# Editing a nanobody against a peptidase C39-like protein

The target is a peptidase C39-like domain-containing protein from Mycobacteriaceae, possibly a single domain of it: MYGNPDDASRYWVEQSYSDCGLMAVATVVGMVTGDAPTEQDMIELAGNIPSQERPGPIYLPPQPGDDTTDNATAPEDQLRLLKHFGIGATVTNDDIAAAGGIPTGLDALQQYLGTDRKAIVAVNAETIWDQDGDHTEEDHAVVVAAIDSDQQVAYLSDSGTETGAGEQVPLDTFEAGWRASGHALLVTDEPA

The starting nanobody, numbered sequentially along its chain: QVQLVESGGGLVQAEGSLRLSCLVSGDIPRFGTMGWYRQAPGKQREFVARIFFSGRTDYADSVRGRFTISKDNSKKTLYLQMGSLQPEDTAVYYCRLASDDDYWGQGTQVTVSS

Computed backbone of the complex, before any changes:
């Protein structure tokens, strides 16, 4: 067992908007500090911090009746949100690792979790939820609380589904969903 | 706008105790994390202790069990209680508030004589 599977549900909140990146950050803040900010706290905070990835703030909730607003929160903006709480983190993916950044992939993630570092990954939701689709887009962020290498299971805190508190995903399915982002990973710099 | 002012530094003999204070002027962010860092001559600034908005504390291994960080929100003051002081603890101690920007105090000198 790499990481703590009980953490997968302890700070879980179901998202009310397309704000899975904010909810992943809130869960990590809970795991590190023992007290998670609410969804509304995260929306307010992210609405007042300029994004480094696009014009405007890190997050704006969609207006009633408007589905066209891009609400995705990039890992680099998740890092900025964590900084606000005094939590250092590092972003990596396959390209960053190949260019001399910190490692990513399943073996690296297991080592990070084994040293009590917290992790957010970008995944394809259709793959993780075993739903129909082309399974190509990185459209969801989840917290990986633990990996059981004997049982071949990942334990997730997944704000995007009603059963996402301690969601157990076969490791093959998790890897397939994670591959869609090029193994995009945000990991805390220090043990919790 | 936030300003941090450290006080309570000075000269103390080995095995002694000292309490540092950091007064915060301005509005403390609701989720800000406060901490203490130190810099010995010729060395990099290093982490000593922090207290998260939740009240959870974290310590560098070199001070765990000897130092205690605390805060008093009504007085807008961060404290570092330092016990069992050794000459290796000699440094300038800095107060930090982590939020949208990093805020640092000017530092207070702690000198531990043998």
């Amino acid at each position: 067992m790499y990481g703590n599977p009980d953490d997968a549900s302890r700070y879980w909140v179901e998202q009310s908007y397309s704000d899975c990146g904010l909810m992943a950050v809130a869960t990590v803040v809970g795991m590190v500090t023992g007290d998670a900010p609410t969804e509304q706290d995260m929306i307010e905070l992210a609405g007042n911090i300029p994004s480094q990835e696009r014009p405007g703030p890190i997050y704006l909730p969609p207006q009633p009746g408007d589905d066209t607003t891009d609400n995705a929160t990039a890992p680099e903006d998740q890092l900025r949100l964590l900084k606000h709480f005094g939590i250092g983190a590092t972003v990596t993916n396959d390209d960053i690792a190949a260019a001399g950044g910190i490692p990513t992939g399943l073996d690296a993630l297991q080592q990070y979790l084994g040293t009590d570092r917290k992790a957010i990954v970008a995944v394809n939701a259709e793959t993780i939820w075993d739903q129909d689709g082309d399974h190509t887009e990185e459209d969801h962020a989840v917290v990986v609380a633990a990996i059981d290498s004997d049982q071949q299971v990942a334990y997730l805190s997944d704000s995007g589904t009603e059963t996402g508190a301690g969601e157990q995903v076969p490791l093959d399915t998790f890897e397939a969903g994670w591959r869609a982002s090029g193994h995009a990973l945000l990991v805390t710099d220090e043990p919790a | 706008q936030v300003q941090l002012v450290e006080s309570g530094g000075g000269l103390v003999q080995a095995e002694g105790s000292l309490r540092l204070s950091c007064l915060v002027s301005g509005d403390i962010p609701r989720f800000g994390t406060m901490g203490w860092y130190r810099q010995a001559p010729g060395k990099q600034r290093e982490f000593v202790a922090r207290i998260f908005f939740s009240g959870r504390t974290d310590y560098a291994d070199s001070v765990r069990g000897r130092f205690t960080i605390s805060k008093d929100n009504s007085k807008k003051t961060l404290y570092l209680q330092m016990g069992s002081l050794q000459p290796e603890d000699t440094a300038v101690y800095y107060c930090r508030l982590a939020s949208d920007d990093d805020y640092w105090g000017q530092g207070t000198q702690v000198t531990v004589s043998s």

All structures and binding effects described here are predicted by computation rather than measured in a laboratory.

## CDR2 and CDR3 contacts

Problem: In the binder, F52 in CDR2 rests against target T33, while D100 in CDR3 hydrogen-bonds to target H84. What does F52L+D100A do?

Solution: The pair is predicted to be harmful, and no reliable binding pose emerges. A smaller packing surface or the lost side-chain hydrogen bond could be responsible. The starting design remains the parent sequence, the best so far and the basis for the next mutant.

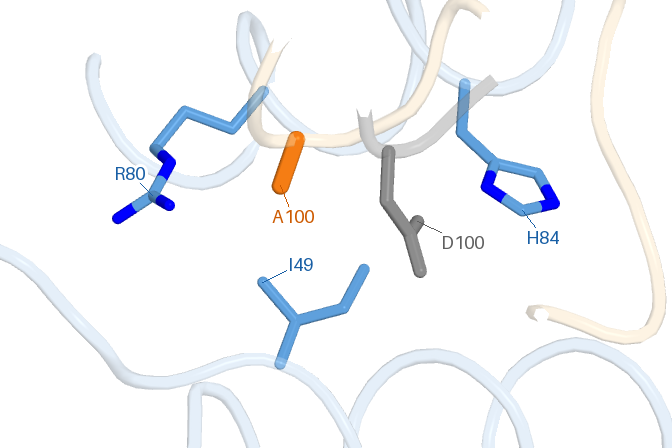
D100A near target I49, R80 and H84, with the old side chain gray, the new one orange and target residues blue. These views use one predicted model apiece and draw its polar contacts as dashes; the text goes by what most predictions agree on, which may be fewer bonds.

Problem: Binder F53 lies against target V29, T33, D35 and F85. Binder R56 contacts target V32 and T33 and hydrogen-bonds to the backbones of V32 and A192, while binder S99 grazes target K83 and H84. How does F53Y+R56K+S99T fare?

Solution: Predicted binding is improved, and all three edits carry forward. Y53 keeps the ring's contacts and adds a hydrogen bond to the target's D35 backbone, and binder S54 now meets D35 too. K56 loses only the A192 bond, and T99 stays peripheral. The tyrosine hydroxyl is a plausible contributor, though no edit is isolated.

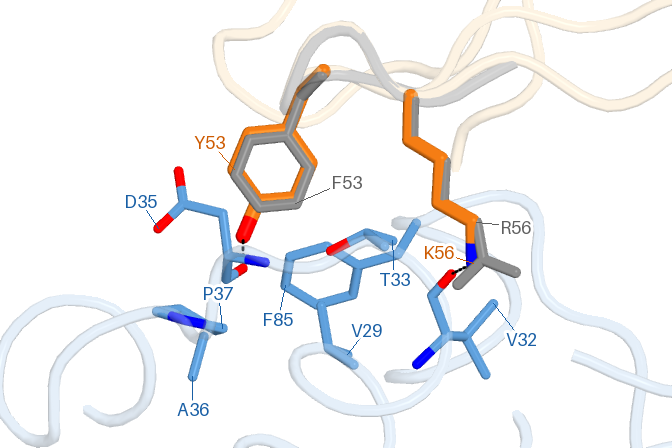
F53Y+R56K among target V29, V32, T33, D35 and F85.

## Around target K83 to G86

Problem: Binder G32 in CDR1 brushes target H84, and binder A98 in CDR3 brushes H84 and G86. What follows from G32S+A98I?

Solution: These edits are predicted to be harmless, with no clear gain, and neither is kept. S32 has no steady target contact. I98 and binder T33 settle against target G86, and binder D100 gains a backbone hydrogen bond to H84. These additions apparently count for little, or the edits offset each other.

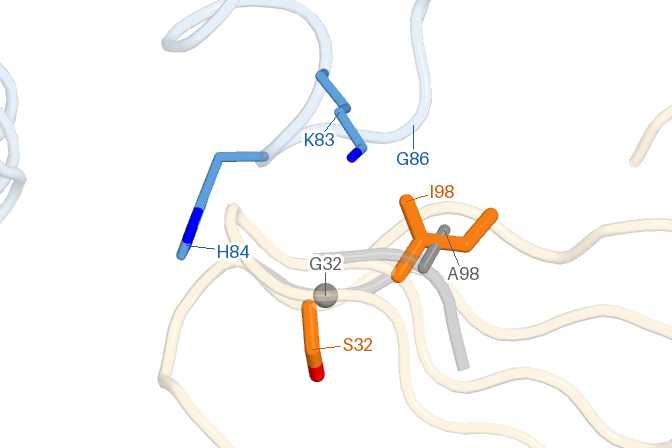
G32S+A98I beside target K83, H84 and G86.

Problem: Binder T99 skims target K83 and H84, and binder D100 hydrogen-bonds to H84. What is expected of T99I+D100Y?

Solution: Predicted binding is sharply reduced, without a dependable pose, so the parent sequence stands. Two small polar residues become bulkier and more hydrophobic, which may suit this basic patch poorly.

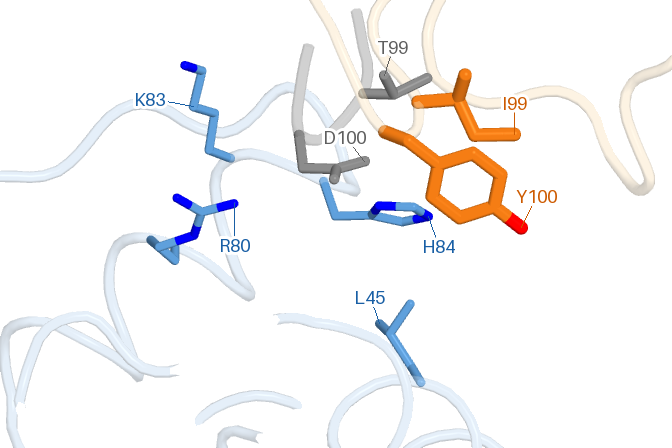
T99I+D100Y, overlaid on the parent's pose, near target R80, K83 and H84.

## Along target T33, D35 and F85

Problem: Binder T33 in CDR1 hydrogen-bonds to the backbone of target F85. Binder S54 bonds to the backbone of target T33 and contacts T33 and D35, while binder A98 grazes target H84 and G86. What does T33A+S54T+A98I change?

Solution: The combination is predicted to be tolerated, about level with the parent sequence, and is not adopted. A33 only brushes target F85 and G86, T54 keeps serine's contacts, I98 meets G86, and binder Y53 stops leaning on target D35. The bond to F85 may be dispensable, unless another edit compensates.

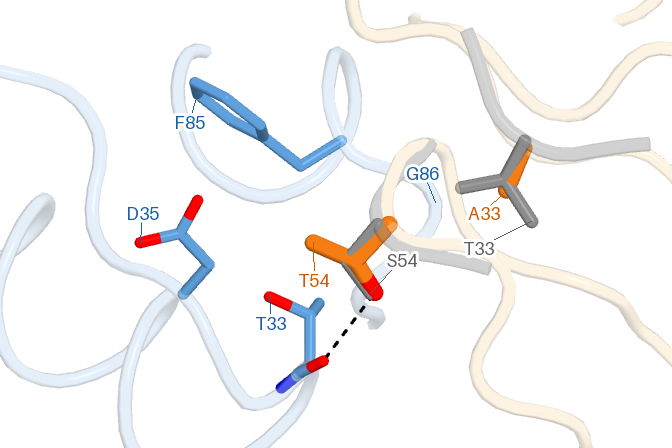
T33A+S54T beside target T33, D35, F85 and G86.

Problem: Binder F31 covers target P37, D41 and F85. Binder Y53 contacts target V29, T33, D35 and F85, with a hydrogen bond to the D35 backbone, and binder D58 sits near the like-charged target E190. How does F31G+Y53W+D58F compare?

Solution: This mutant is predicted to be very damaging, has no credible pose and is dropped. Any relief of charge repulsion is probably outweighed by removing the F31 ring or replacing Y53 with a larger ring lacking its hydroxyl.

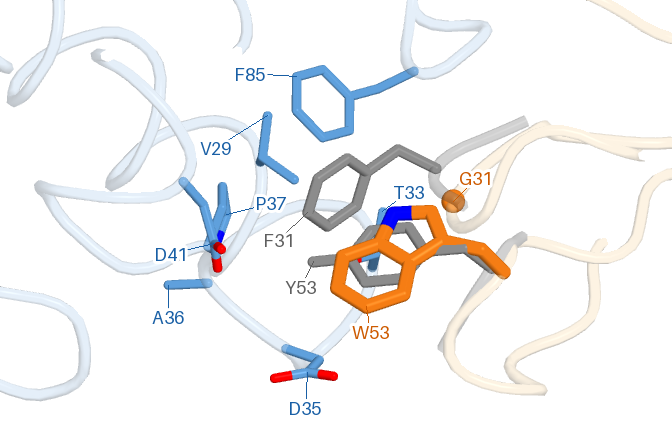
F31G+Y53W, overlaid on the parent's pose, near target V29, T33, D35, P37, D41 and F85.

Problem: Binder S54 touches target T33 and D35 and hydrogen-bonds to that threonine's backbone. What does S54T do alone?

Solution: Predicted binding is essentially unchanged, and serine stays. T54 makes the same contacts, presumably because it retains a hydroxyl. Elsewhere, binder F31 and D100 gain packing against target H84, while F31 loses it with target P37 and binder Y53 with target D35.

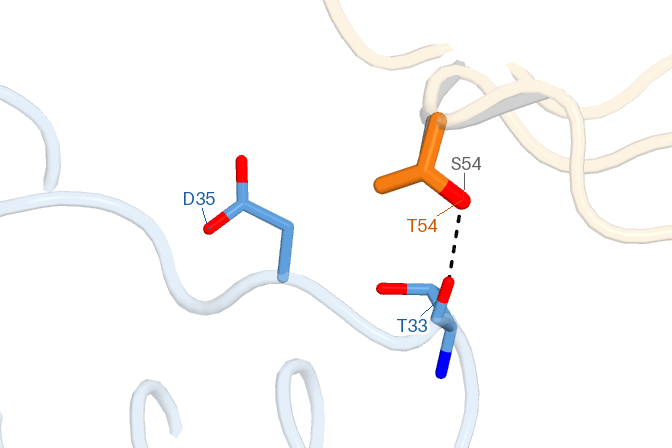
S54T next to target T33 and D35.

## CDR1, CDR3 and the target's H84 region

Problem: Binder G32 grazes target H84, binder T33 bonds to the target's F85 backbone, and binder A98 grazes H84 and G86. What comes of G32D+T33S+A98V?

Solution: The trio is predicted to be severely harmful and is discarded, with no trustworthy pose. Aspartate may bring too much charge and bulk close to the target's backbone, but the three effects cannot be separated.

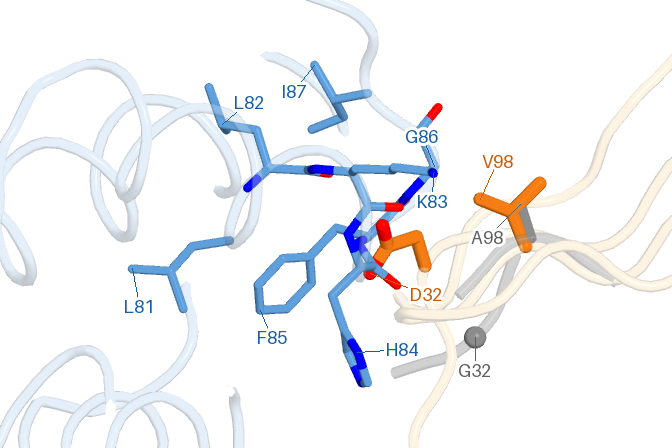
G32D+A98V, overlaid on the parent's pose, near target K83, H84, F85 and G86.

Problem: Binder G32 lightly touches target H84, to which binder D100 hydrogen-bonds. What is the effect of G32S+D100E?

Solution: Predicted binding is greatly improved, and this mutant becomes the parent sequence. E100 keeps the H84 bond, reaches target I49 and R80, and adds a backbone hydrogen bond with target K83. S32 still only brushes H84. Binder R30 gains a salt bridge with target E44 and a backbone hydrogen bond with H84, and binder T33 meets target G86. Glutamate's extra reach is a likely explanation, although S32 may contribute.

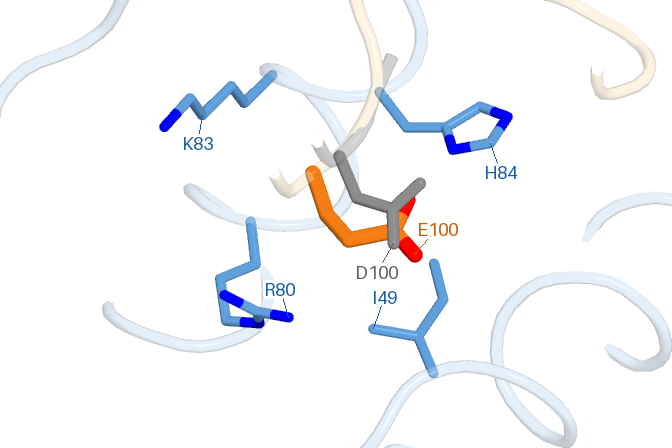
D100E among target I49, R80, K83 and H84.

Problem: Binder R30 forms salt bridges with target D41 and E44 and a backbone hydrogen bond with H84. Binder F31 rests on target P37, D41 and F85. Where does R30S+F31S lead?

Solution: The pair is predicted to be highly damaging, yields no convincing pose and is not kept. Serines probably replace neither the charge facing the acidic residues nor the ring's broad surface.

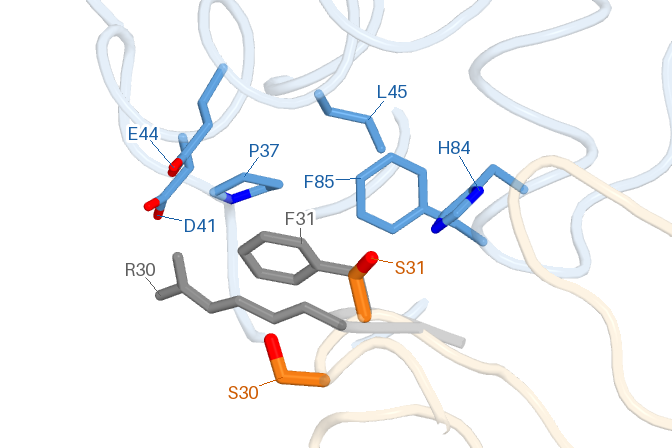
R30S+F31S, overlaid on the parent's pose, near target P37, D41, E44, H84 and F85.

Problem: Binder A98 now makes glancing contact with target K83, H84 and G86. What does A98I do by itself?

Solution: Predicted binding is much reduced, so alanine stays. I98 makes the same faint contacts, and binder R30 loses its salt bridge with target E44, which hardly explains so large a drop. Mutants containing A98I were tolerated earlier, so its effect seems to depend on the surrounding sequence.

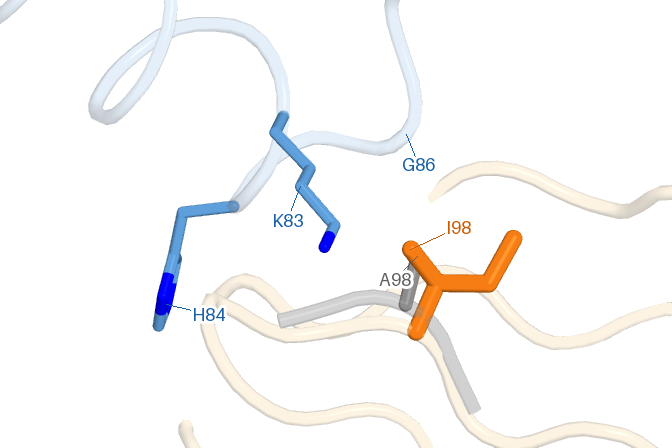
A98I beside target K83, H84 and G86.

Problem: Binder T33 hydrogen-bonds to the target's F85 backbone and lies against G86. How does T33I fare?

Solution: The edit is predicted to be very harmful and is set aside, with no well-defined pose. A bulky, branched hydrocarbon probably fits badly against this polar backbone.

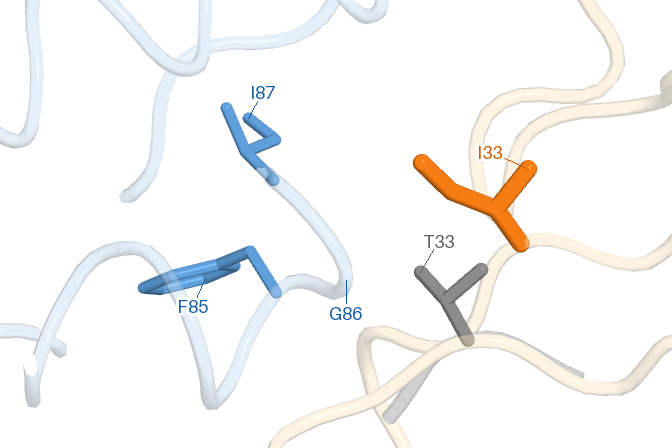
T33I near target F85, G86 and I87.

Problem: Binder R30 pairs with target D41 and E44 and bonds to H84, binder F31 covers target P37, D41 and F85, and binder A98 skims target K83, H84 and G86. What about R30L+F31L+A98E?

Solution: Predicted binding is heavily reduced and the pose is uncertain, so the parent sequence is retained. Leucines offer neither salt bridges nor a flat ring, and E98 may crowd its site. Any of these could contribute.

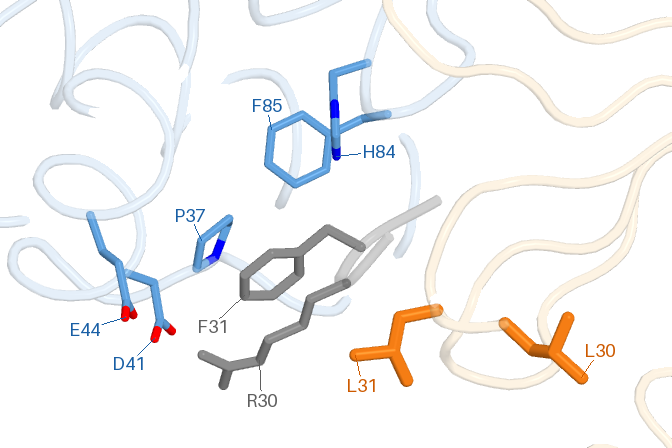
R30L+F31L, overlaid on the parent's pose, near target P37, D41, E44, H84 and F85.

Problem: Binder T33 sits against target G86, bonded to the F85 backbone. What happens with T33V?

Solution: Valine is predicted to be strongly damaging, gives no reliable pose and is not adopted. It matches threonine's shape but has a methyl in place of the hydroxyl, suggesting that a branch is accepted here only if it can hydrogen-bond.

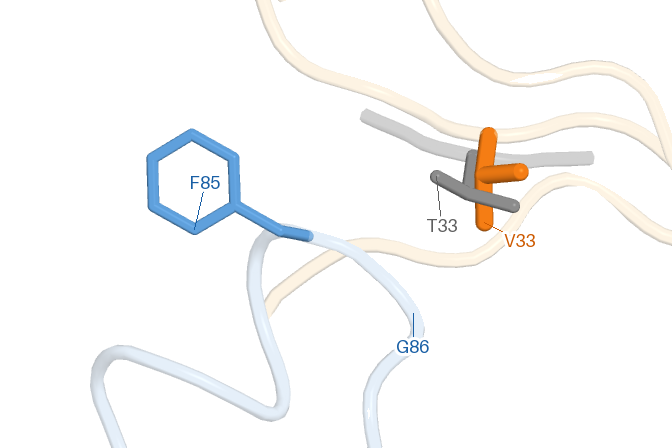
T33V beside target F85 and G86.

## CDR2, target R80 and K83, and the F85 backbone

Problem: Binder Y53 contacts target V29, T33, D35 and F85 and bonds to the D35 backbone. Binder S54 contacts target T33 and D35 and bonds to the T33 backbone, while binder D101 in CDR3 grazes target R80. What does Y53R+S54Q+D101G do?

Solution: This mutant is predicted to be extremely harmful, lacks a dependable pose and is dropped. Long polar side chains may fit poorly where a ring and a small hydroxyl sat, and glycine removes an acid near R80.

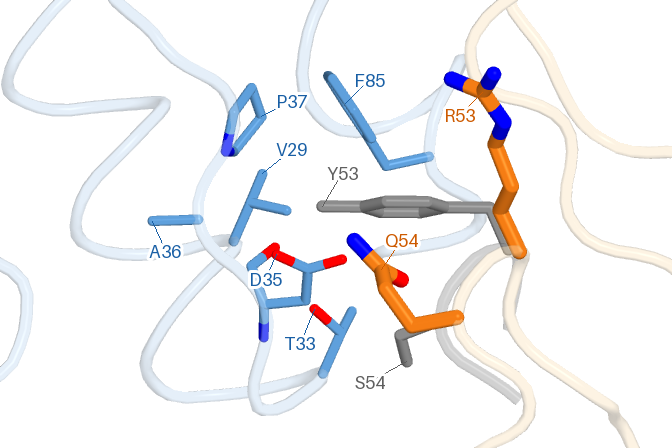
Y53R+S54Q, overlaid on the parent's pose, near target V29, T33, D35 and F85.

Problem: Binder D102 in CDR3 just reaches target K83. What is the result of D102Y?

Solution: Predicted binding is greatly reduced, and aspartate stays. Y102 does lie against K83, but that contact apparently cannot replace a negative charge near the lysine.

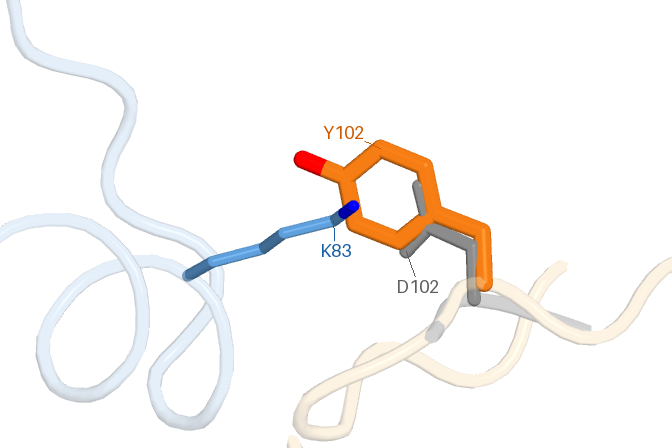
D102Y next to target K83.

Problem: Binder T33 still hydrogen-bonds to the target's F85 backbone and contacts G86. How does T33A fare alone?

Solution: The edit is predicted to be advantageous and enters the parent sequence. A33 only brushes target H84, F85 and G86. The hydrogen bond disappears, as does the salt bridge between binder R30 and target E44, so the contacts do not explain the gain. Perhaps alanine lets the surfaces settle together without burying a nonpolar branch, as valine or isoleucine would.

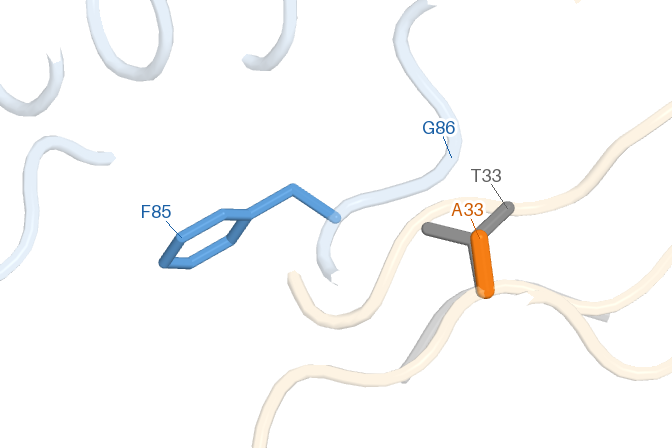
T33A beside target F85 and G86.

Problem: Binder D101 now forms a salt bridge with target R80. What does D101E change?

Solution: The edit is predicted to be harmless but brings no clear gain, so D101 stays. E101 makes the same salt bridge, suggesting that either length delivers the charge.

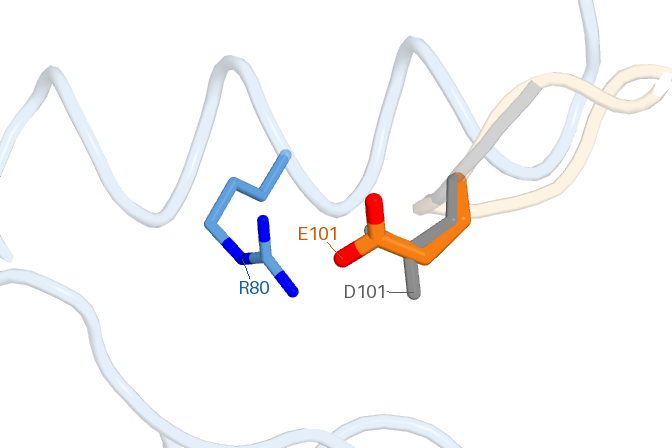
D101E next to target R80.

## What the target wants

The best design carries G32S+T33A+F53Y+R56K+S99T+D100E. Its predicted binding is greatly improved over the start, with a confidently modelled interface.

Its sequence: QVQLVESGGGLVQAEGSLRLSCLVSGDIPRFSAMGWYRQAPGKQREFVARIFYSGKTDYADSVRGRFTISKDNSKKTLYLQMGSLQPEDTAVYYCRLATEDDYWGQGTQVTVSS

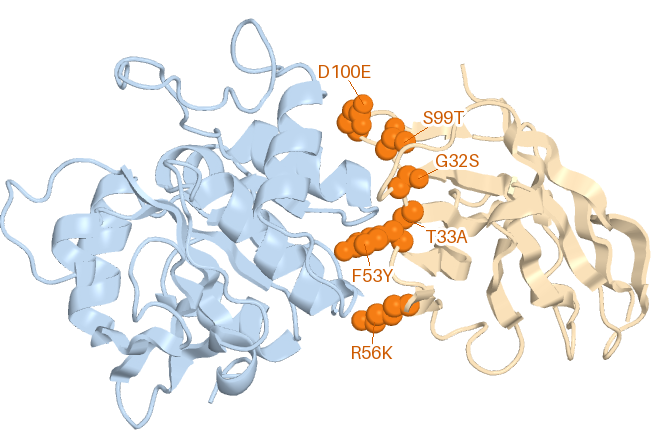
The whole final complex, with the target pale blue, the binder pale orange and side chains that differ from the start as orange spheres.

In CDR1, the predictions favor a positive charge at binder position 30, facing target D41, and an aromatic ring at 31 over target P37 and F85, though these were only edited together. Position 33 does best with alanine, while valine and isoleucine are best avoided.

In CDR2, they favor binder F52 and Y53 against the target surface formed by V29, V32, T33 and F85, with Y53 bonding to the D35 backbone. A small hydroxyl side chain suits 54. Binder K56 bonds to the target's V32 backbone, and binder R50, never edited, pairs with target E190.

In CDR3, they favor acids: binder E100 reaching target I49, R80 and H84, aspartate or glutamate at 101 for target R80, and D102, which in the final model forms a salt bridge with target K83. Position 98 is safest kept small, and trading these acids for aromatic bulk is best avoided.